# Tuning a minibinder against a galactitol-specific PTS IIA component

The target is the galactitol-specific IIA component of the phosphotransferase system (PTS) from Lactobacillaceae.

Target sequence: MFSKSLVNLNVCVNNADELFDFIGKDAHEKGFANENYVRGLKKREAQYPTGLIFSDIKLALPHVDSIYINKPFIYVAKNAFPLKWFQMGDSKEMEVNNFLFLGIKEPQKQVGLLSSIIASFQDKSFVDDFKKIDTSDVMVKLMINKFAQIAV

Starting binder: QIDPELKELLEELLELLEDLIKIFGSKNTKKKIKKIYHNLKKYEDNGADEDDIEKAFDDLSEII

Predicted starting complex, target first:
């Protein structure tokens, strides 16, 4: 589920389509998602946006139907500057530069994963660490420490 | 009659719905989540079956 090859803290794209092309192609080339994954990301996010505004951070959680996923994963991405995005639930406009791309193979595992993510990003100590980390090695250790129990 | 795995999933789903209610600012979005929550809450003691949980997840997937 976790790998430093699935962390990119220096993304520099201009919009959501470019982000999905960049991250989605990389996840596909690495064998985590199939050839239709990028198309699935764009379609799903357009219909049901995943942007979230927490007290100390903004985050989007692009995810797709399990049919697009070969192996479960979390891909951590930070873009150099905020991208136009839309809020989960009401589709109101927002900006976001932090992303967790969720590769969920077993739909019943999604509930526990989302619950843990939401709880973690309400925790100021976790958010402070997440914001400060600028290397893939340290980020992957943070993510394993916080979320590895869900992968089982 | 109560599957332990389904009971655990029900509890996790109820917890997620509670967290979502706290996070969402929109009254309409909160109302949708609360409806899903109340429909599931009635099974907390006696357990939900797979169809009950699947319906709730399908409804939630149109929001998240």

All structures and binding effects here are computed predictions, not experimental findings.

## 1. Ser26Asn

The starting binder is our first template, the best design so far. Its loop residue Ser26 rests against the target's Asp90. Is Ser26Asn worth keeping?

Result: Not especially; predicted binding barely changes. Asparagine, also small and polar, makes the same contact.

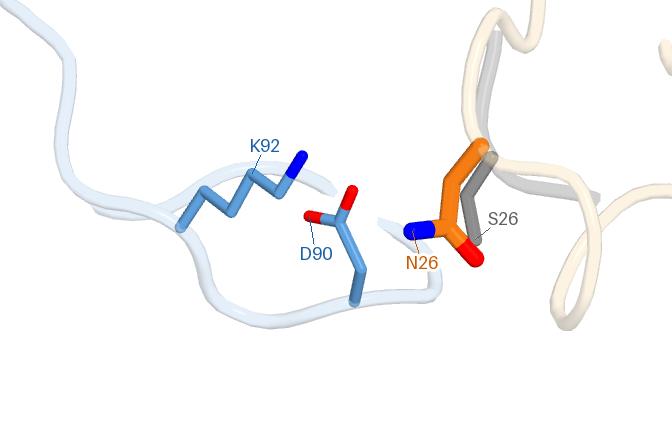
Ser26Asn near target Asp90 and Lys92, with the old side chain gray, the new one orange and target residues blue. In every panel, a dashed line is a polar contact in that particular model; the text follows the consensus of the predictions, so the two can differ.

## 2. Leu20Gln + Phe24Tyr + Ile63Gln

Binder residues Leu20 and Phe24 touch the target's Ile118 and Met88, respectively, while Ile63 shares a backbone hydrogen bond with its Gly89. Will this mutant gain or lose affinity?

Result: It is predicted to lose a great deal. No reliable pose emerges. Adding polar groups beside greasy target residues may be costly, though no substitution can be singled out.

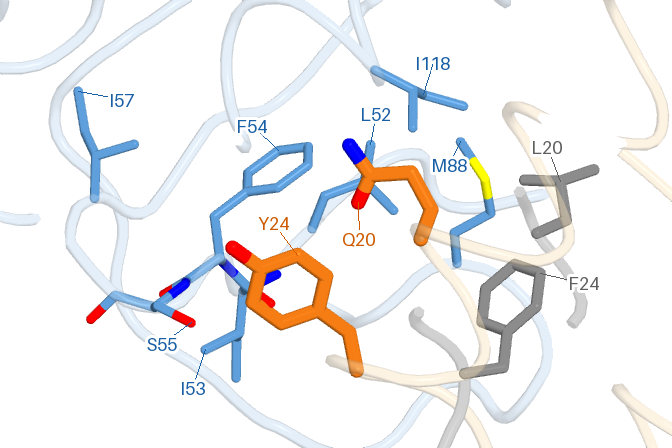
Phe24Tyr and Leu20Gln, overlaid on the template's pose near target Phe54, Met88 and Ile118.

## 3. Glu12Gln + Asp19Ser + Ile64Gln

In helix 1, Glu12 grazes the target's Val111 and Gly112, and Asp19 its Ser115 and Ile118. The binder's terminal Ile64 leans on target Met88, its backbone hydrogen-bonding to Arg44 and His63. How should this mutant compare with the template?

Result: Predicted binding is severely impaired, with no dependable pose. Losing the hydrophobic terminal side chain is one possible cause.

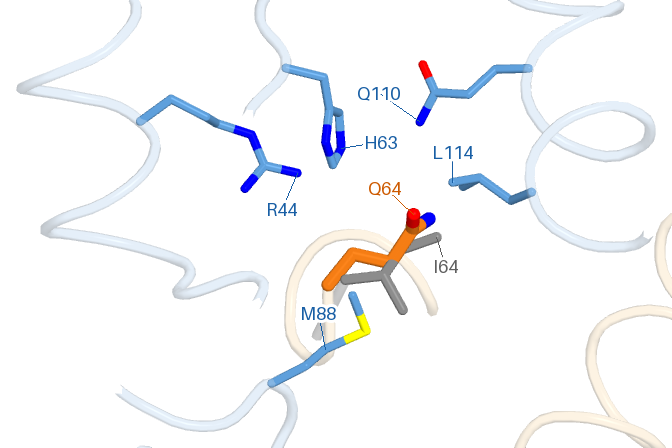
Ile64Gln among target Arg44, His63, Met88 and Leu114.

## 4. Glu15Asp

Glu15, in helix 1, only brushes the target's Ser115. Would shortening it pay off?

Result: Not really; predicted binding is about the same. Aspartate makes no lasting target contact, suggesting that this one was dispensable.

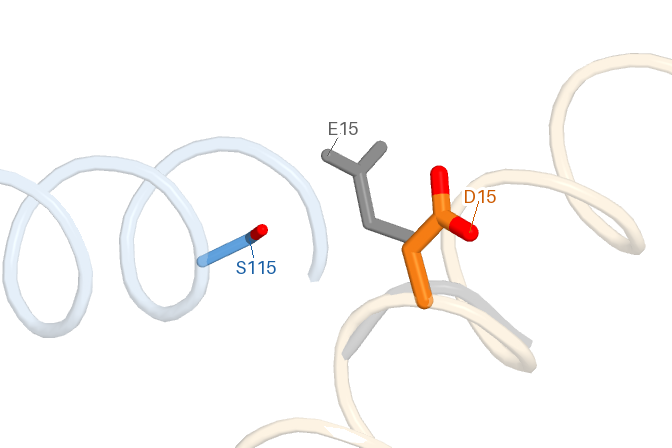
Glu15Asp beside target Ser115.

## 5. Ile63Phe

Ile63, ending helix 3, meets the target's Gly89 backbone to backbone. Does an aromatic ring here raise or lower affinity?

Result: Likely neither; predicted affinity holds. Phenylalanine lies against target Met88 and Gly89, but the hydrogen bond goes, as do the contacts of binder Ser26 and Thr29. Gains and losses may cancel.

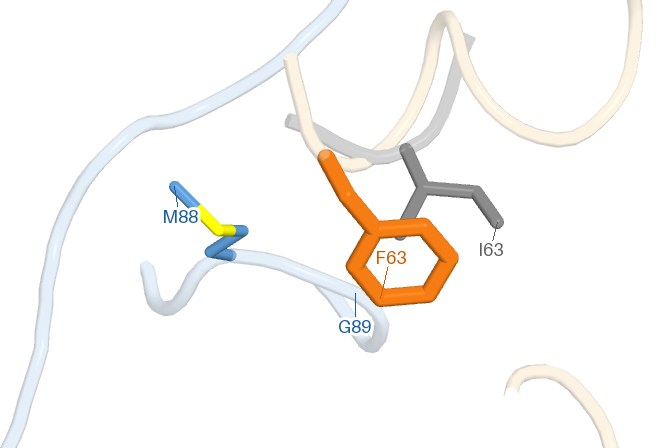
Ile63Phe beside target Met88 and Gly89.

## 6. Phe24Arg + Thr29Arg + Ile64Tyr

Binder residues Phe24 and Ile64 both touch the target's Met88, and Thr29, in helix 2, touches its Gly89. What is the outlook against the template?

Result: Binding is predicted to be worse, and the pose is uncertain. Long, charged arginines may fit poorly against this methionine and glycine.

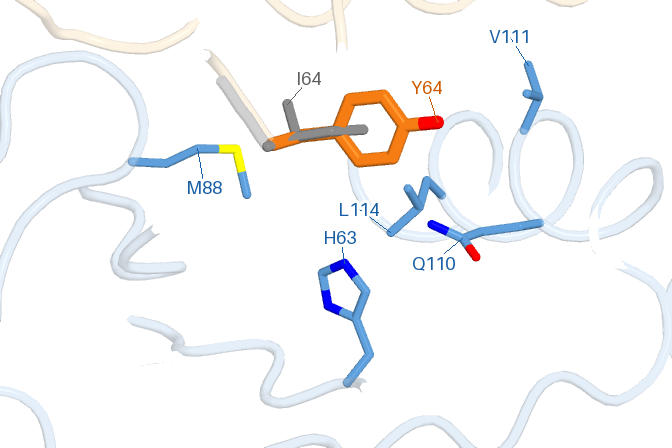
Ile64Tyr near target His63, Met88 and Leu114.

## 7. Asp19Tyr + Phe24Ile + Ile64Tyr

Binder Asp19 skims the target's Ser115 and Ile118, while Phe24 and Ile64 flank its Met88. Is this combination worth adopting?

Result: Not especially; predicted binding hardly moves. Tyr19 covers target Ser115, Ile118 and Ala119, and Ile24 retains Met88. Tyr64 keeps the backbone hydrogen bonds and reaches target Leu114, though binder Ile23 loses contacts. Tyr64 can evidently be accommodated, which points to the arginines in mutant 6.

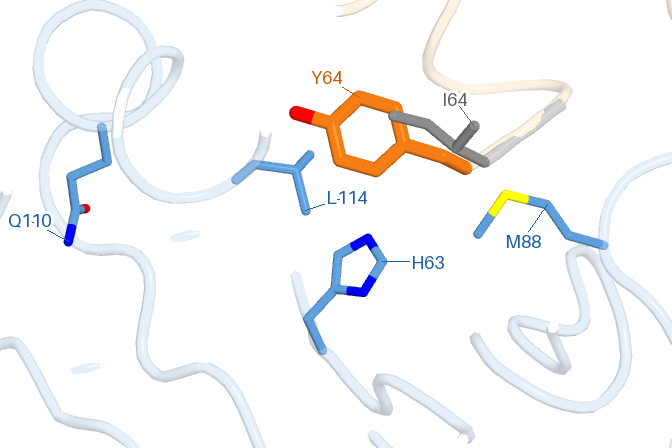
Ile64Tyr with target His63, Met88, Gln110 and Leu114.

## 8. Glu15Asp + Ser61His + Ile64His

Binder Glu15 is peripheral, whereas the backbones of Ser61 and Ile64 both hydrogen-bond to the target's Arg44. Will affinity rise or fall?

Result: It is predicted to fall sharply, with no credible pose. Glu15Asp was harmless alone, so suspicion falls on the histidines, which may crowd the Arg44 region or pack poorly.

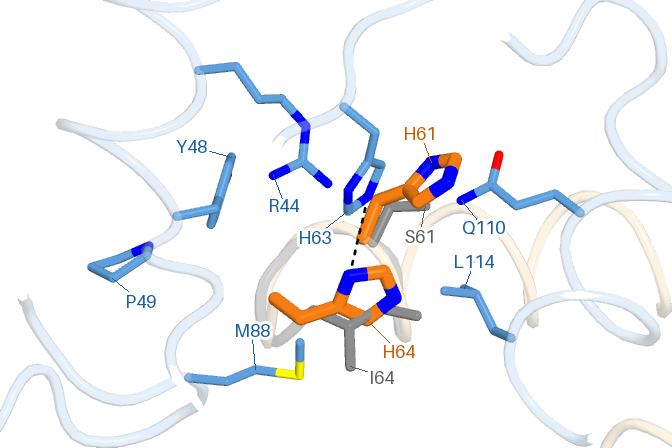
Ile64His and Ser61His near target Arg44, Tyr48, His63 and Met88.

## 9. Phe24Leu

Phe24 sits in the loop after helix 1, against the target's Met88. How should leucine compare?

Result: Predicted binding improves, and this becomes the template. Leucine keeps the Met88 contact, and binder Asp19 settles onto target Ile118, although Ile63 loses its backbone hydrogen bond. A smaller hydrophobic side chain may seat helix 1 better.

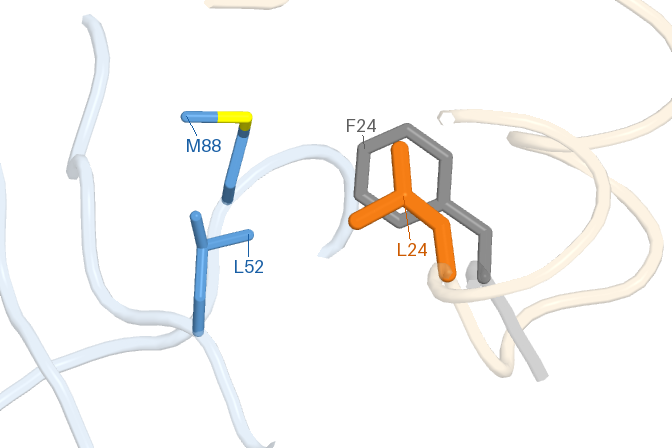
Phe24Leu near target Leu52 and Met88.

## 10. Leu16Glu + Asp19Ser + Glu62Ile

Binder Leu16 nestles against the target's Val111, Leu114 and Ser115, Asp19 against its Ile118, and Glu62 against its Tyr48. Are these substitutions keepers?

Result: No; predicted binding declines steeply, leaving no trustworthy pose. Burying a charge at position 16 is a likely cause, though Asp19Ser also appeared in mutant 3.

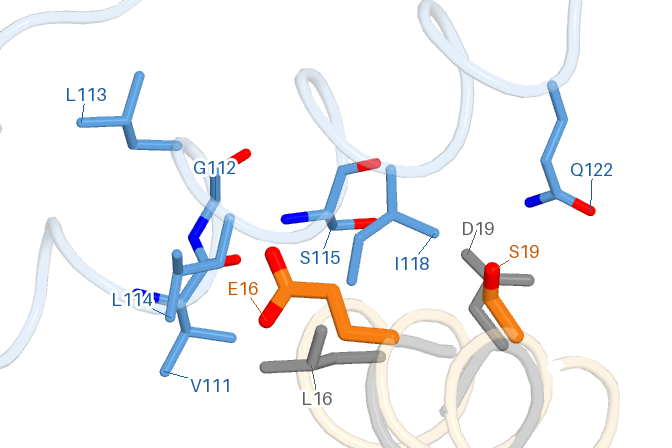
Leu16Glu and Asp19Ser, overlaid on the template's pose near target Val111, Leu114, Ser115 and Ile118.

## 11. Leu13Ile + Asp19Glu + Ile23Val

Along helix 1, Leu13 touches the target's Val111, Asp19 its Ile118, and Ile23 its Leu52, Phe54 and Ile118. Is affinity likely to go up or down?

Result: A large gain is predicted, and all three substitutions enter the template. The longer Glu19 contacts target Ile118 and Ala119 and hydrogen-bonds to Gln122. Val23 fits against target Phe54, Ile118 and Gln122, while Ile13 only grazes Val111. The added reach at position 19 plausibly helps, but the credit cannot be divided.

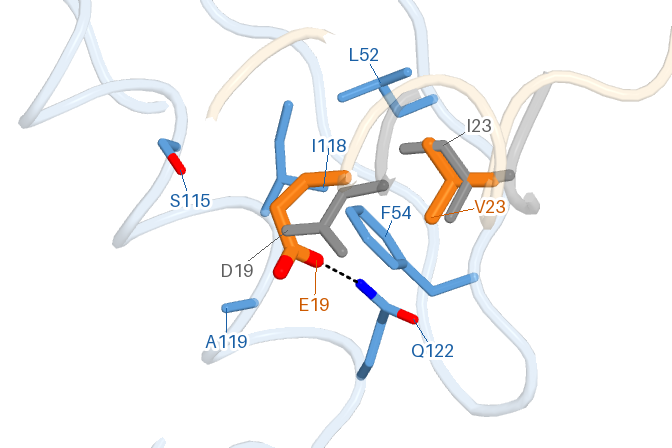
Ile23Val and Asp19Glu near target Phe54, Ile118, Ala119 and Gln122.

## 12. Thr29Val

Binder Thr29 now hydrogen-bonds to the backbone of the target's Gly89. What should we expect without its hydroxyl?

Result: Predicted binding is comparable, so threonine stays. Similarly shaped valine touches target Gly89 and Asp90, suggesting that the hydrogen bond is optional.

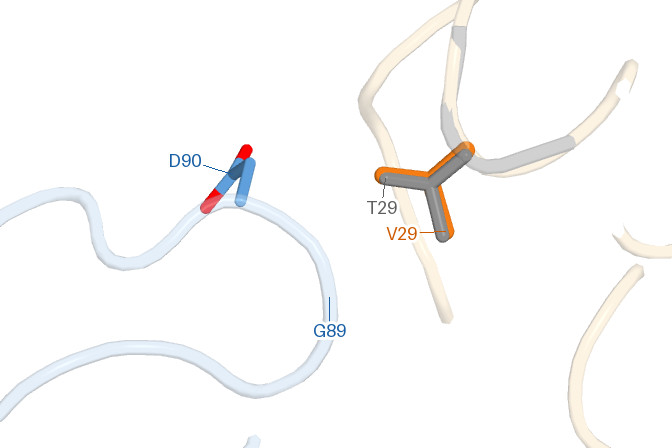
Thr29Val beside target Gly89 and Asp90.

## 13. Glu62Gln

Glu62, in helix 3, lies against the target's Tyr48. Is removing its charge worthwhile?

Result: Not particularly; predicted binding is steady. Glutamine preserves the contact, which probably depends little on charge.

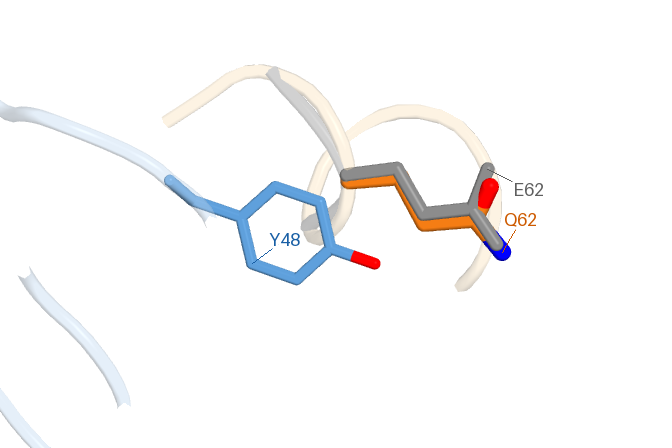
Glu62Gln beside target Tyr48.

## 14. Glu19Tyr

Binder Glu19 touches the target's Ile118 and Ala119 and hydrogen-bonds to its Gln122. Does tyrosine gain or lose affinity?

Result: A large loss is predicted. The ring covers target Ser115, Ile118 and Ala119, but the Gln122 hydrogen bond disappears, along with contacts from binder Glu8, Leu9 and Glu12. Tyrosine may have been tolerated in mutant 7 because the aspartate it replaced had no such bond to lose.

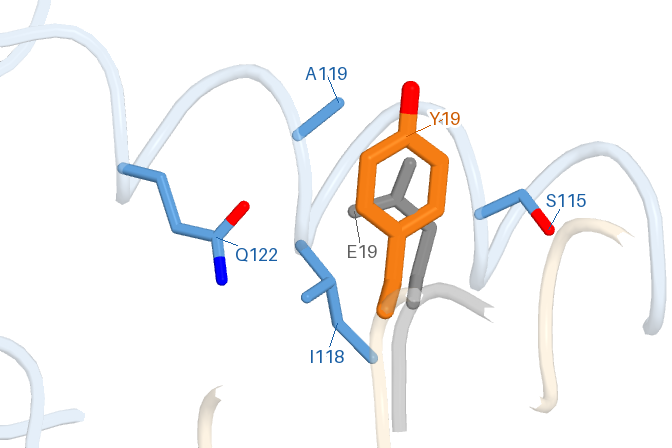
Glu19Tyr near target Ser115, Ile118, Ala119 and Gln122.

## 15. Glu19Gln + Thr29Asp + Phe57Leu

Binder Glu19 and Thr29 hydrogen-bond to the target's Gln122 and Gly89, and Phe57, in helix 3, presses on its Pro107 and Val111. How should this mutant fare?

Result: Predicted binding is impaired. Gln19 keeps its hydrogen bond, but Asp29, despite bonding to the backbone of target Asp90, brings like charges together. Leu57 scarcely reaches target Val111. Repulsion and lost packing could both contribute.

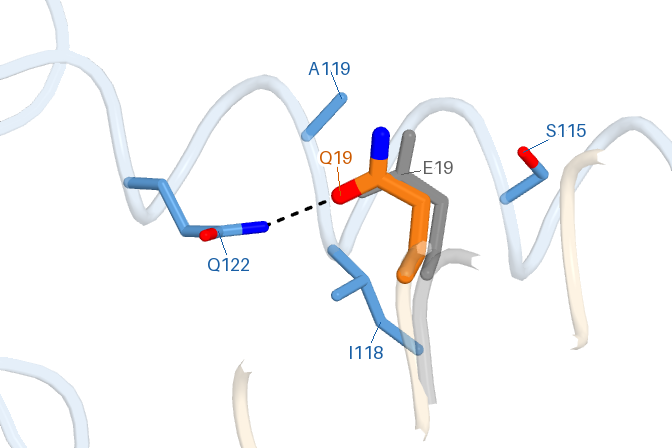
Glu19Gln near target Ile118, Ala119 and Gln122.

## 16. Asp3Thr + Glu12Ala + Ser61Asp

Binder Asp3 has no stable target contact. Glu12 touches the target's Gln108, Val111 and Gly112, and Ser61's backbone hydrogen-bonds to its Arg44. Would these changes be worth keeping?

Result: Yes; predicted binding improves, giving a new template. Asp61 keeps the backbone bond and adds a salt bridge to target Arg44. Ala12 retains Val111, binder Glu8 pairs with target Lys109, and Thr3 stays off the interface. Better charge pairing may explain the gain, though no substitution was tested alone.

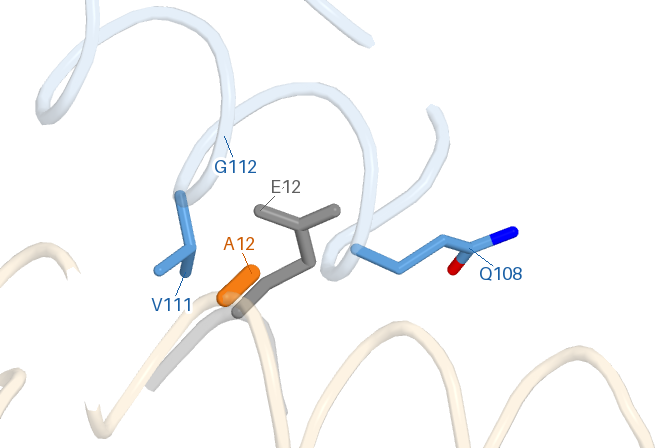
Glu12Ala near target Gln108, Val111 and Gly112.

## What this target wants

The best design comes from mutant 16 and is predicted to bind far better than the start. It carries Asp3Thr + Glu12Ala + Leu13Ile + Asp19Glu + Ile23Val + Phe24Leu + Ser61Asp.

Final binder: QITPELKELLEAILELLEELIKVLGSKNTKKKIKKIYHNLKKYEDNGADEDDIEKAFDDLDEII

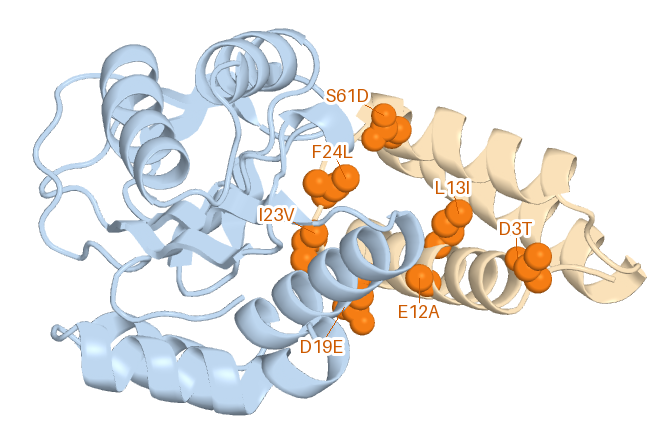
The final complex, with the target pale blue, the binder pale orange and substituted side chains as orange spheres.

The predictions favor a hydrophobic face of binder Leu9, Ala12, Leu16, Val23 and Phe57 along the target helix spanning Pro107 to Gln122. Against target Met88, they favor leucine at binder position 24 and a large hydrophobic residue at 64, whose backbone bonds to target Arg44 and His63.

Around that core, they favor binder Glu19 reaching target Gln122, with Asp61 and Glu8 facing the target's Arg44 and Lys109. Binder positions 15, 26, 62 and 63 tolerate modest changes, and 29 accepts threonine or valine.

Avoid tyrosine in place of Glu19. On the weaker evidence of combined substitutions, also avoid charged or polar residues at binder positions 16, 20 and 24, glutamine or histidine at 64, a charge at 29 and a smaller side chain at 57.